The starting design is a helical minibinder of 91 residues that rests its first and fifth helices against the helices of YrkD, a protein from Bacillales.

Target sequence: MADVKNKYEYPQETKNRLKRIEGQVRGVLKMMEEDKDCKDVITQLSAARSAMDRAIGYIVAKNLETCIREAKEEGESAEELINEAVNMIVKSR

Starting design: SMTIVSLLAEFAQGEATPEEAKEKLRKLLREQIEENEEAFEANPELAEELLSLDEEFNSEVDFEEETDDNREKIIEFLLQLAVYIQEILNQ

The two are predicted to dock like this:
């Protein structure tokens, strides 16, 4: 219901990236249930974390593209928006 | 001189084609490495990661097409690269 006030719609490609990550996490849980070696579990979990980092970058990039297009129409600097996006990604890690 | 941020802005605003962005990126990376040799020598793993990102970029992006999907991949890549270079140069 809070999202009713926000008209932002996430593209299917963004959701597909998250669905792939969901499968990776589910796979790690299955490895744990099967008592797989800790090193193998951590390796797979690290891969899921990397996929999450890439998904965050993708989401930020999609939002940035829209903001830059709007800034061009208003004659505003795109470089400031890009620096904010860079900082957002750095802080997420 | 040009930065990754200014290149991304130029491309995202439609002022450069994918092929022009590739050529400018290649020149910019060479200049960054040459101008900051000490930083890259102190962080050889990060320099290797930068080269790996460049290789992935060239293999995944069609620089002769201007489809929306291809454009989005270029923007995503340039943004990730800007983050990475900032981390190498100590922000």
């Amino acid at each position: 219901m809070a999202d009713v006030k926000n008209k932002y719609e996430y593209p299917q490609e963004t959701k597909n990236r998250l669905k792939r990550i969901e499968g990776q996490v589910r796979g790690v849980l299955k490895m744990m249930e099967e008592d797989k070696d800790c090193k193998d579990v951590i390796t797979q979990l690290s891969a899921a974390r990397s996929a999450m980092d890439r998904a965050i970058g993708y989401i930020v990039a999609k939002n940035l593209e829209t903001c830059i297009r709007e800034a061009k129409e208003e004659g505003e600097s795109a470089e400031e928006l890009i620096n904010e996006a860079v900082n957002m990604i750095v802080k997420s890690r | 001189s040009m930065t990754i941020v200014s290149l991304l802005a130029e491309f995202a605003q439609g002022e450069a084609t994918p092929e022009e962005a590739k050529e400018k990126l290649r020149k910019l990376l060479r200049e960054q490495i040459e101008e900051n040799e000490e930083a890259f020598e102190a962080n050889p793993e990060l320099a290797e990661e930068l080269l790996s990102l460049d290789e992935e970029f060239n293999s995944e992006v069609d620089f002769e097409e201007e489809t929306d999907d291809n454009r989005e991949k270029i923007i995503e890549f340039l943004l990730q690269l800007a983050v990475y270079i900032q981390e190498i140069l100590n922000q």

On binder helix 1, Val5 and Leu8 meet target Ile82. On helix 5, Leu79 settles into a hydrophobic patch around target Val60 and Leu64, while Arg71, Glu72 and Glu76 form salt bridges with target Glu65, Lys62 and Arg17, respectively. Every structure and effect described here is computed, not measured.

## Gln80Leu

Binder Gln80, on helix 5, has no lasting contact with YrkD. With leucine here, the binder is predicted to bind more tightly, and this mutant becomes the current lead. Leu80 lies against target Arg54 and Gly57, probably covering surface that glycine's missing side chain leaves open.

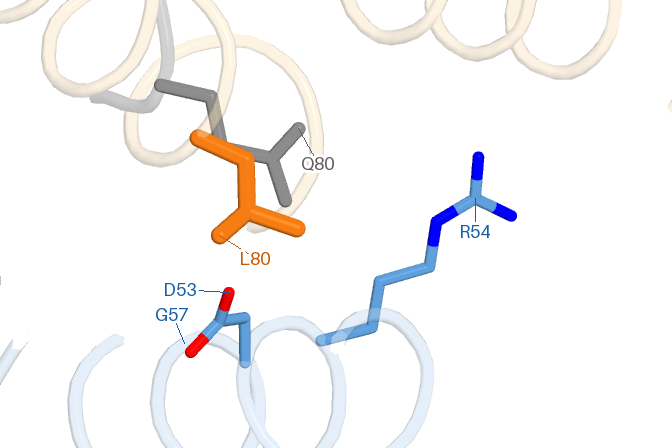
Gln80Leu, with the old side chain in gray, the new one in orange, and target Asp53, Arg54 and Gly57 in blue. Throughout, dashed lines are the polar contacts of just the one model drawn; the discussion ignores those that don't recur across predictions.

## Ile75Ala

Binder Ile75, on helix 5, touches target Ala61 and Glu65. With alanine in its place, the binder's hold is expected to loosen, so isoleucine stays. Both contacts disappear, as does binder Arg71's salt bridge to target Glu65. Alanine seems too short to span the gap.

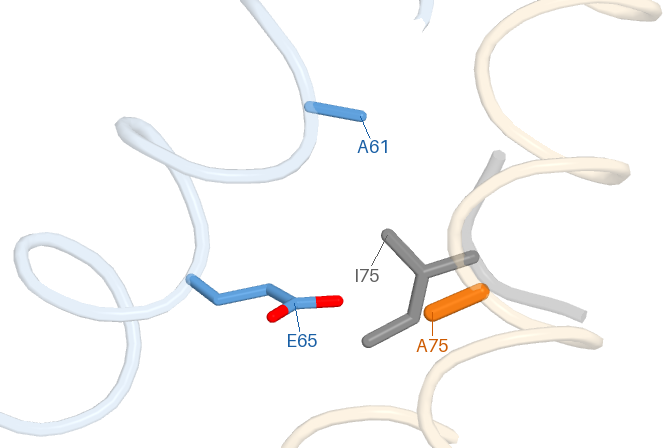
Ile75Ala beside target Ala61 and Glu65.

## Ser6Thr

Binder Ser6, on helix 1, only grazes target Glu79. For the threonine mutant, predicted affinity holds steady, and the current lead is unchanged. Thr6 gains a hydrogen bond to that glutamate, perhaps worth little because water makes an equally good partner.

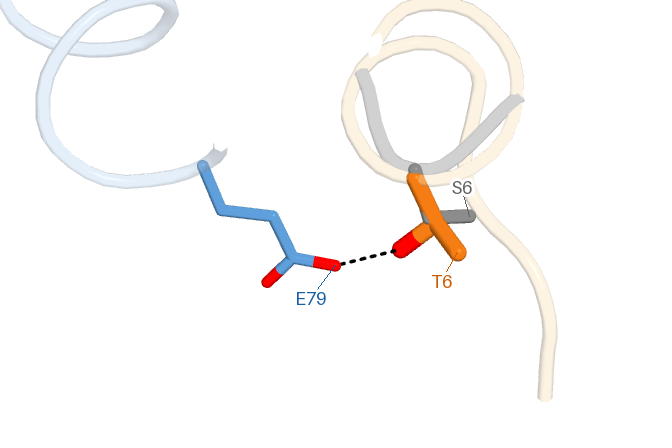
Ser6Thr next to target Glu79.

## Leu8Gln + Arg71Tyr + Glu72Asp

Binder Leu8 rests on target Ile82, while Arg71 and Glu72 pair with target Glu65 and Lys62. The modelled interface binds far worse, and the mutant is dropped. It cannot be placed reliably on YrkD, leaving no contacts to interpret. Making a hydrophobic contact polar while disturbing two charge pairs is plausibly costly, but no single mutation can be blamed.

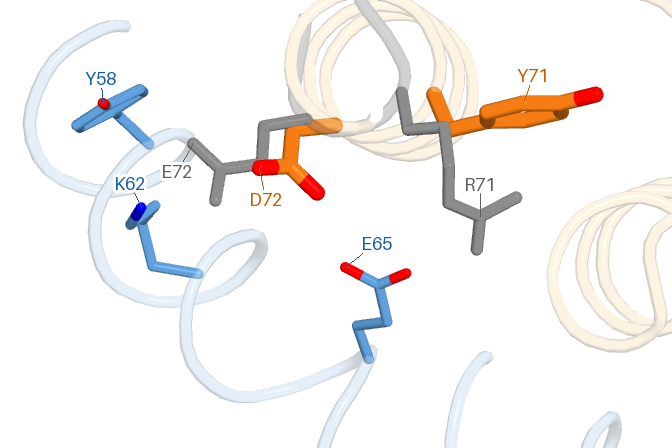
Glu72Asp and Arg71Tyr laid onto the earlier design's pose, near target Tyr58, Lys62 and Glu65.

## Glu72Met + Leu80Pro

Binder Glu72 pairs with target Lys62, and Leu80 covers target Arg54 and Gly57. Predicted binding is far weaker than for the current lead, so neither mutation is kept. How this mutant sits is uncertain. Proline lacks the backbone hydrogen-bond donor a helix needs and may distort helix 5, though it is not tested alone.

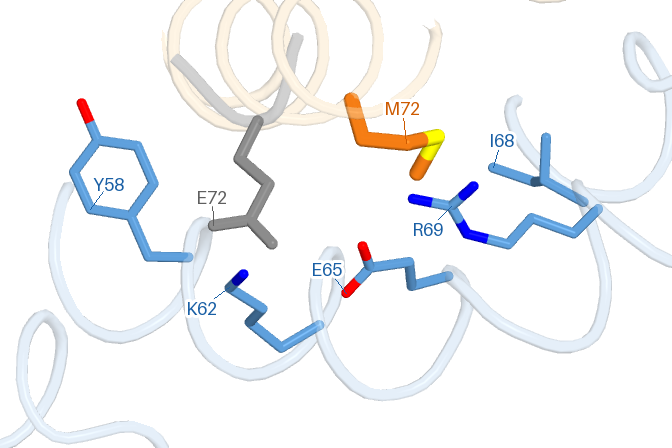
Glu72Met among target Tyr58, Lys62, Glu65, Ile68 and Arg69.

## Ala12Leu + Glu72Val + Glu87Met

Binder Ala12, on helix 1, touches target Ile68. On helix 5, Glu72 pairs with target Lys62 but sits near the like-charged target Glu65, and Glu87 touches target Val90 and pairs with target Arg93. Together the mutations yield a tighter predicted binder, which becomes the current lead.

Leu12 now reaches target Glu65 and Ile82 as well as Ile68. Val72 meets target Tyr58 and Lys62, and Met87 stays against target Val90 and Arg93. Broader hydrophobic contact and less repulsion may outweigh the two lost salt bridges, although each mutation's share is unknown.

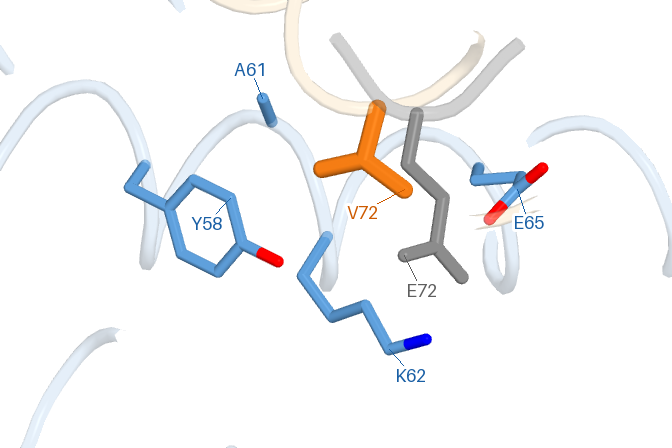
Glu72Val with target Tyr58, Ala61, Lys62 and Glu65.

## Leu53Tyr + Ile75Met

Binder Leu53, on helix 4, leans on target Arg54, and Ile75 on target Ala61 and Glu65. This mutant is predicted to bind more loosely and is set aside. Tyr53 keeps the arginine contact, but Met75 loses target Ala61. Flexible methionine may fill that spot less well, or tyrosine's bulk may be the problem.

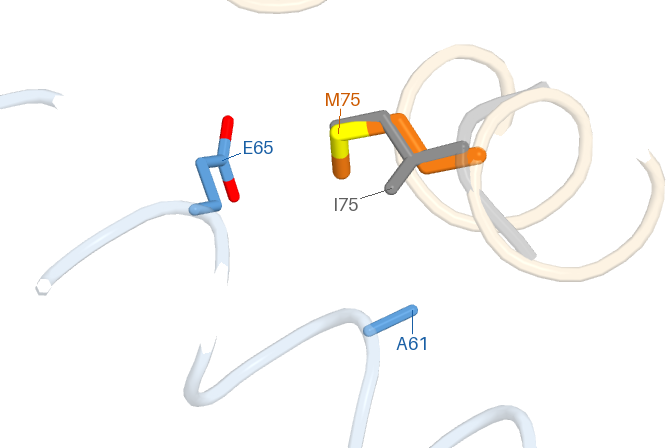
Ile75Met beside target Ala61 and Glu65.

## Glu56Gln

Binder Glu56, on helix 4, forms a salt bridge with target Arg54. With glutamine present, the hold is expected to tighten, making this the current lead. Gln56 hydrogen-bonds to the same arginine, which binder Leu53 no longer touches. The contacts alone do not explain the gain, though a neutral amide may be easier to pull out of water.

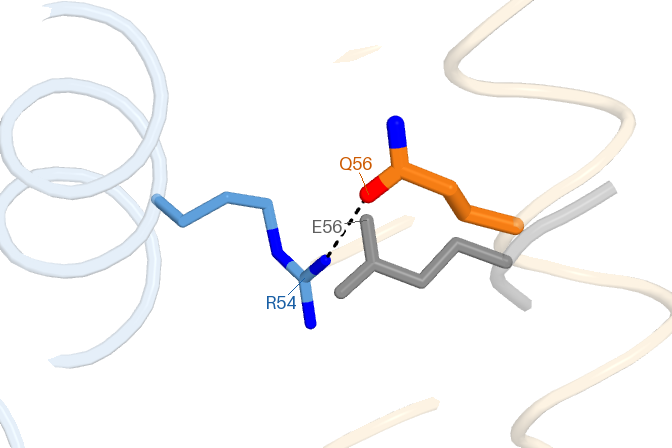
Glu56Gln next to target Arg54.

## Glu10Met + Gln86Lys

Binder Glu10, on helix 1, has no consistent partner, while Gln86, on helix 5, hydrogen-bonds to target Asn87. Computed affinity stays about level, and the current lead stands. Met10 finds no partner either and Lys86 keeps the hydrogen bond, so the target probably sees little difference.

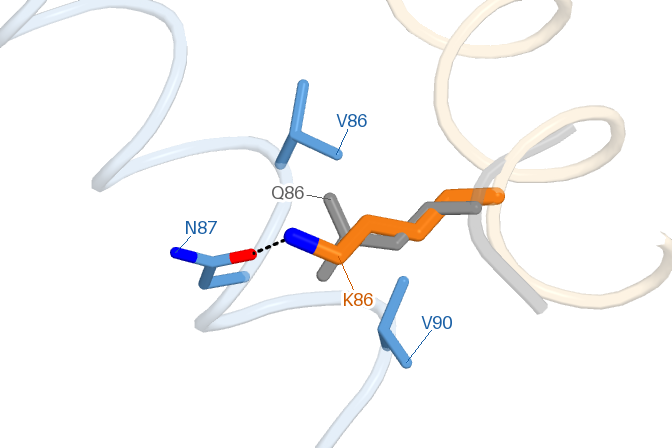
Gln86Lys near target Val86, Asn87 and Val90.

## Ser6Gln + Leu8Tyr + Met87Tyr

Binder Ser6 brushes target Glu79, Leu8 meets target Ile82, and Met87 lies on target Val90 and Arg93. The interface is predicted to bind far worse, and all three mutations are discarded.

The new side chains keep the same partners, but binder Leu12 loses target Ile82, and binder Gln86 loses its hydrogen bond to target Asn87. Both attractive and repulsive charge pairings appear around target Glu65 and Arg69. Two bulky rings may nudge the helices out of their close fit.

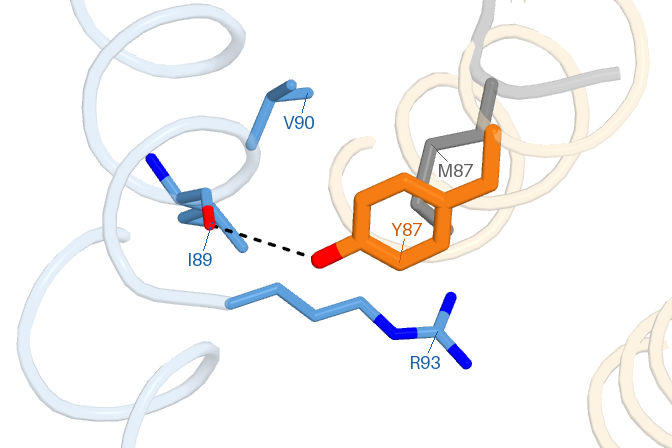
Met87Tyr with target Ile89, Val90 and Arg93.

## Val83Ala + Gln86Lys

Binder Val83, on helix 5, contacts target Val86, Ile89 and Val90, and binder Gln86 hydrogen-bonds to target Asn87. Predicted binding is better than the current lead's, and both mutations carry forward.

Ala83 touches only target Ile89, and Lys86 retains the hydrogen bond. Around them, binder Leu80 gains target Ile89, Tyr84 gains target Arg93, and Leu79 trades target Val86 and Ile89 for Ala61. A smaller side chain may let the helix settle differently. Gln86Lys made little difference alongside Glu10Met, which points toward the alanine without isolating it.

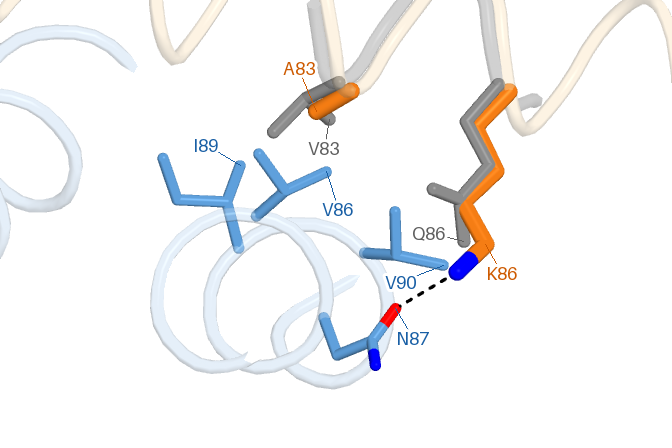
Val83Ala + Gln86Lys facing target Val86, Asn87, Ile89 and Val90.

## Arg71Glu + Ile75Lys

Binder Arg71 pairs with target Glu65, and Ile75 rests on target Ala61. These mutations yield a far looser predicted binder and are not kept. Glu71 loses the salt bridge, and Lys75 merely skims target Ala61 and Glu65. New contacts elsewhere apparently cannot make up for reversing one charge and putting another at a hydrophobic contact.

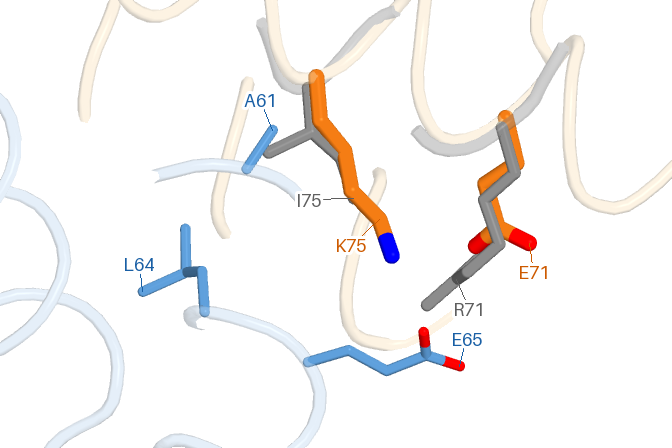
Arg71Glu + Ile75Lys near target Ala61, Leu64 and Glu65.

## Glu76Tyr

Binder Glu76 forms salt bridges with target Arg17 and Arg54 and touches target Gly57 and Tyr58. With tyrosine here, the binder is predicted to bind more loosely, so glutamate stays. The ring lies against target Arg54, Gly57 and Tyr58, but both salt bridges vanish, and binder Phe77 and Leu80 lose target Arg54. A site between two arginines likely prefers a negative charge.

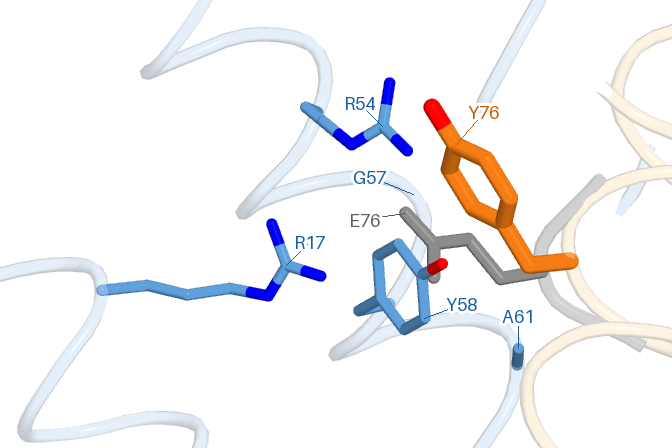
Glu76Tyr among target Arg17, Arg54, Gly57, Tyr58 and Ala61.

## Ile75Leu

Binder Ile75 sits against target Ala61. With leucine there, the grip is expected to stay about the same, and the current lead keeps isoleucine. Leu75 preserves the contact, suggesting that either branched hydrophobic side chain has the reach alanine lacks.

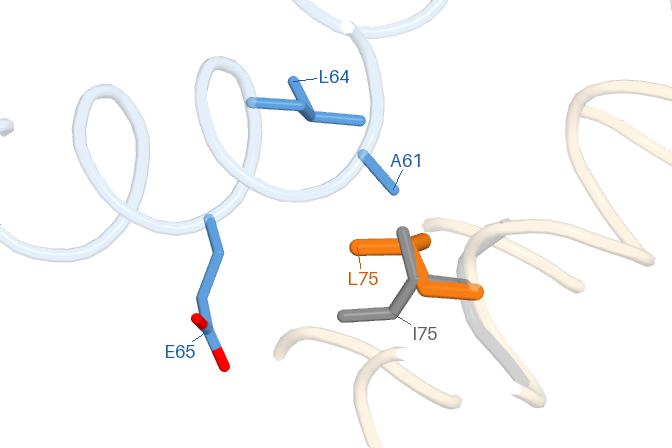
Ile75Leu beside target Ala61, Leu64 and Glu65.

## Leu8Ile

Binder Leu8, on helix 1, contacts target Ile82. For this mutant, predicted affinity is essentially unchanged, so leucine remains. Ile8 meets the same partner, probably because it offers similar size and hydrophobicity.

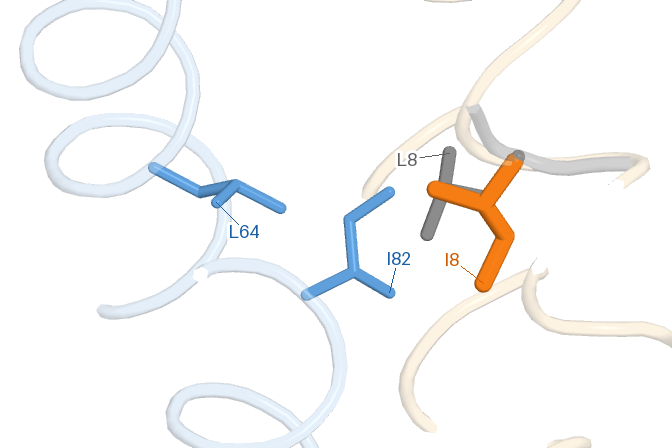
Leu8Ile near target Leu64 and Ile82.

## Leu46Met + Glu49Met

On binder helix 4, Leu46 just reaches target Arg93, and Glu49 forms a salt bridge with it. The modelled interface binds about as well as before, and neither mutation is adopted. Met46 has no stable contact, Met49 only brushes the arginine, and binder Tyr84 lets go of it too. These contacts with the target's terminal loop may add little, or a new one between binder Ala82 and target Val86 may compensate.

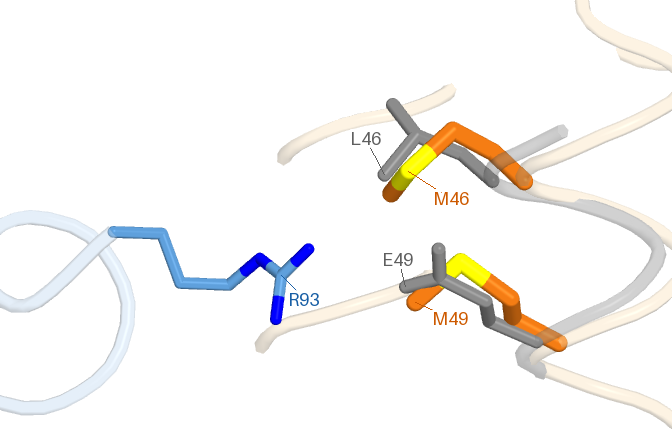
Leu46Met + Glu49Met near target Arg93.

## What YrkD wants from a binder

The best design combines Ala12Leu + Glu56Gln + Glu72Val + Gln80Leu + Val83Ala + Gln86Lys + Glu87Met. It is predicted to bind far better than the start, with a confidently modelled interface.

Final design: SMTIVSLLAEFLQGEATPEEAKEKLRKLLREQIEENEEAFEANPELAEELLSLDEQFNSEVDFEEETDDNRVKIIEFLLLLAAYIKMILNQ

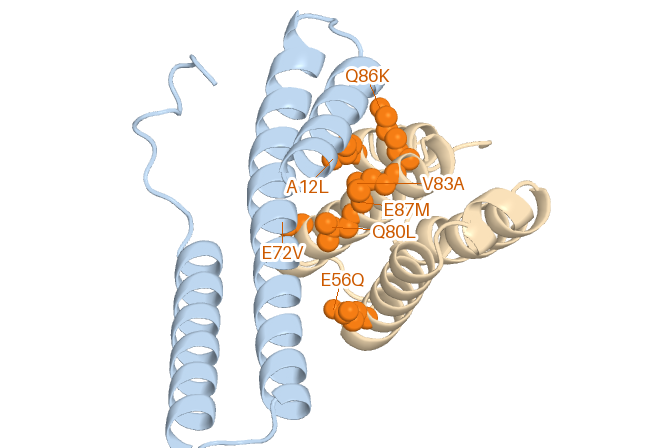
The final complex, with the target in pale blue, the binder in pale orange, and side chains that differ from the start as orange spheres.

The predictions favor a hydrophobic stripe along binder helix 5: isoleucine or leucine at 75 against target Ala61, Leu79 in the patch around target Val60 and Leu64, and Leu80 over target Gly57. On helix 1, leucine or isoleucine at 8 suits target Ile82. Binder Leu12, Val72 and Met87 are favored as a group, as is a small Ala83 together with Lys86.

Polar preferences depend on the site. The predictions favor an acidic binder Glu76 between target Arg17 and Arg54, but a neutral Gln56 on that same Arg54. Binder Arg71 looks worth keeping opposite target Glu65, though it is never changed alone, while salt bridges to target Arg93 appear dispensable.

They argue against shrinking binder position 75 to alanine or replacing Glu76 with tyrosine. Judging from combined mutants only, they also disfavor proline within helix 5, glutamate at 71 with lysine at 75, and a polar or bulky aromatic side chain at 8.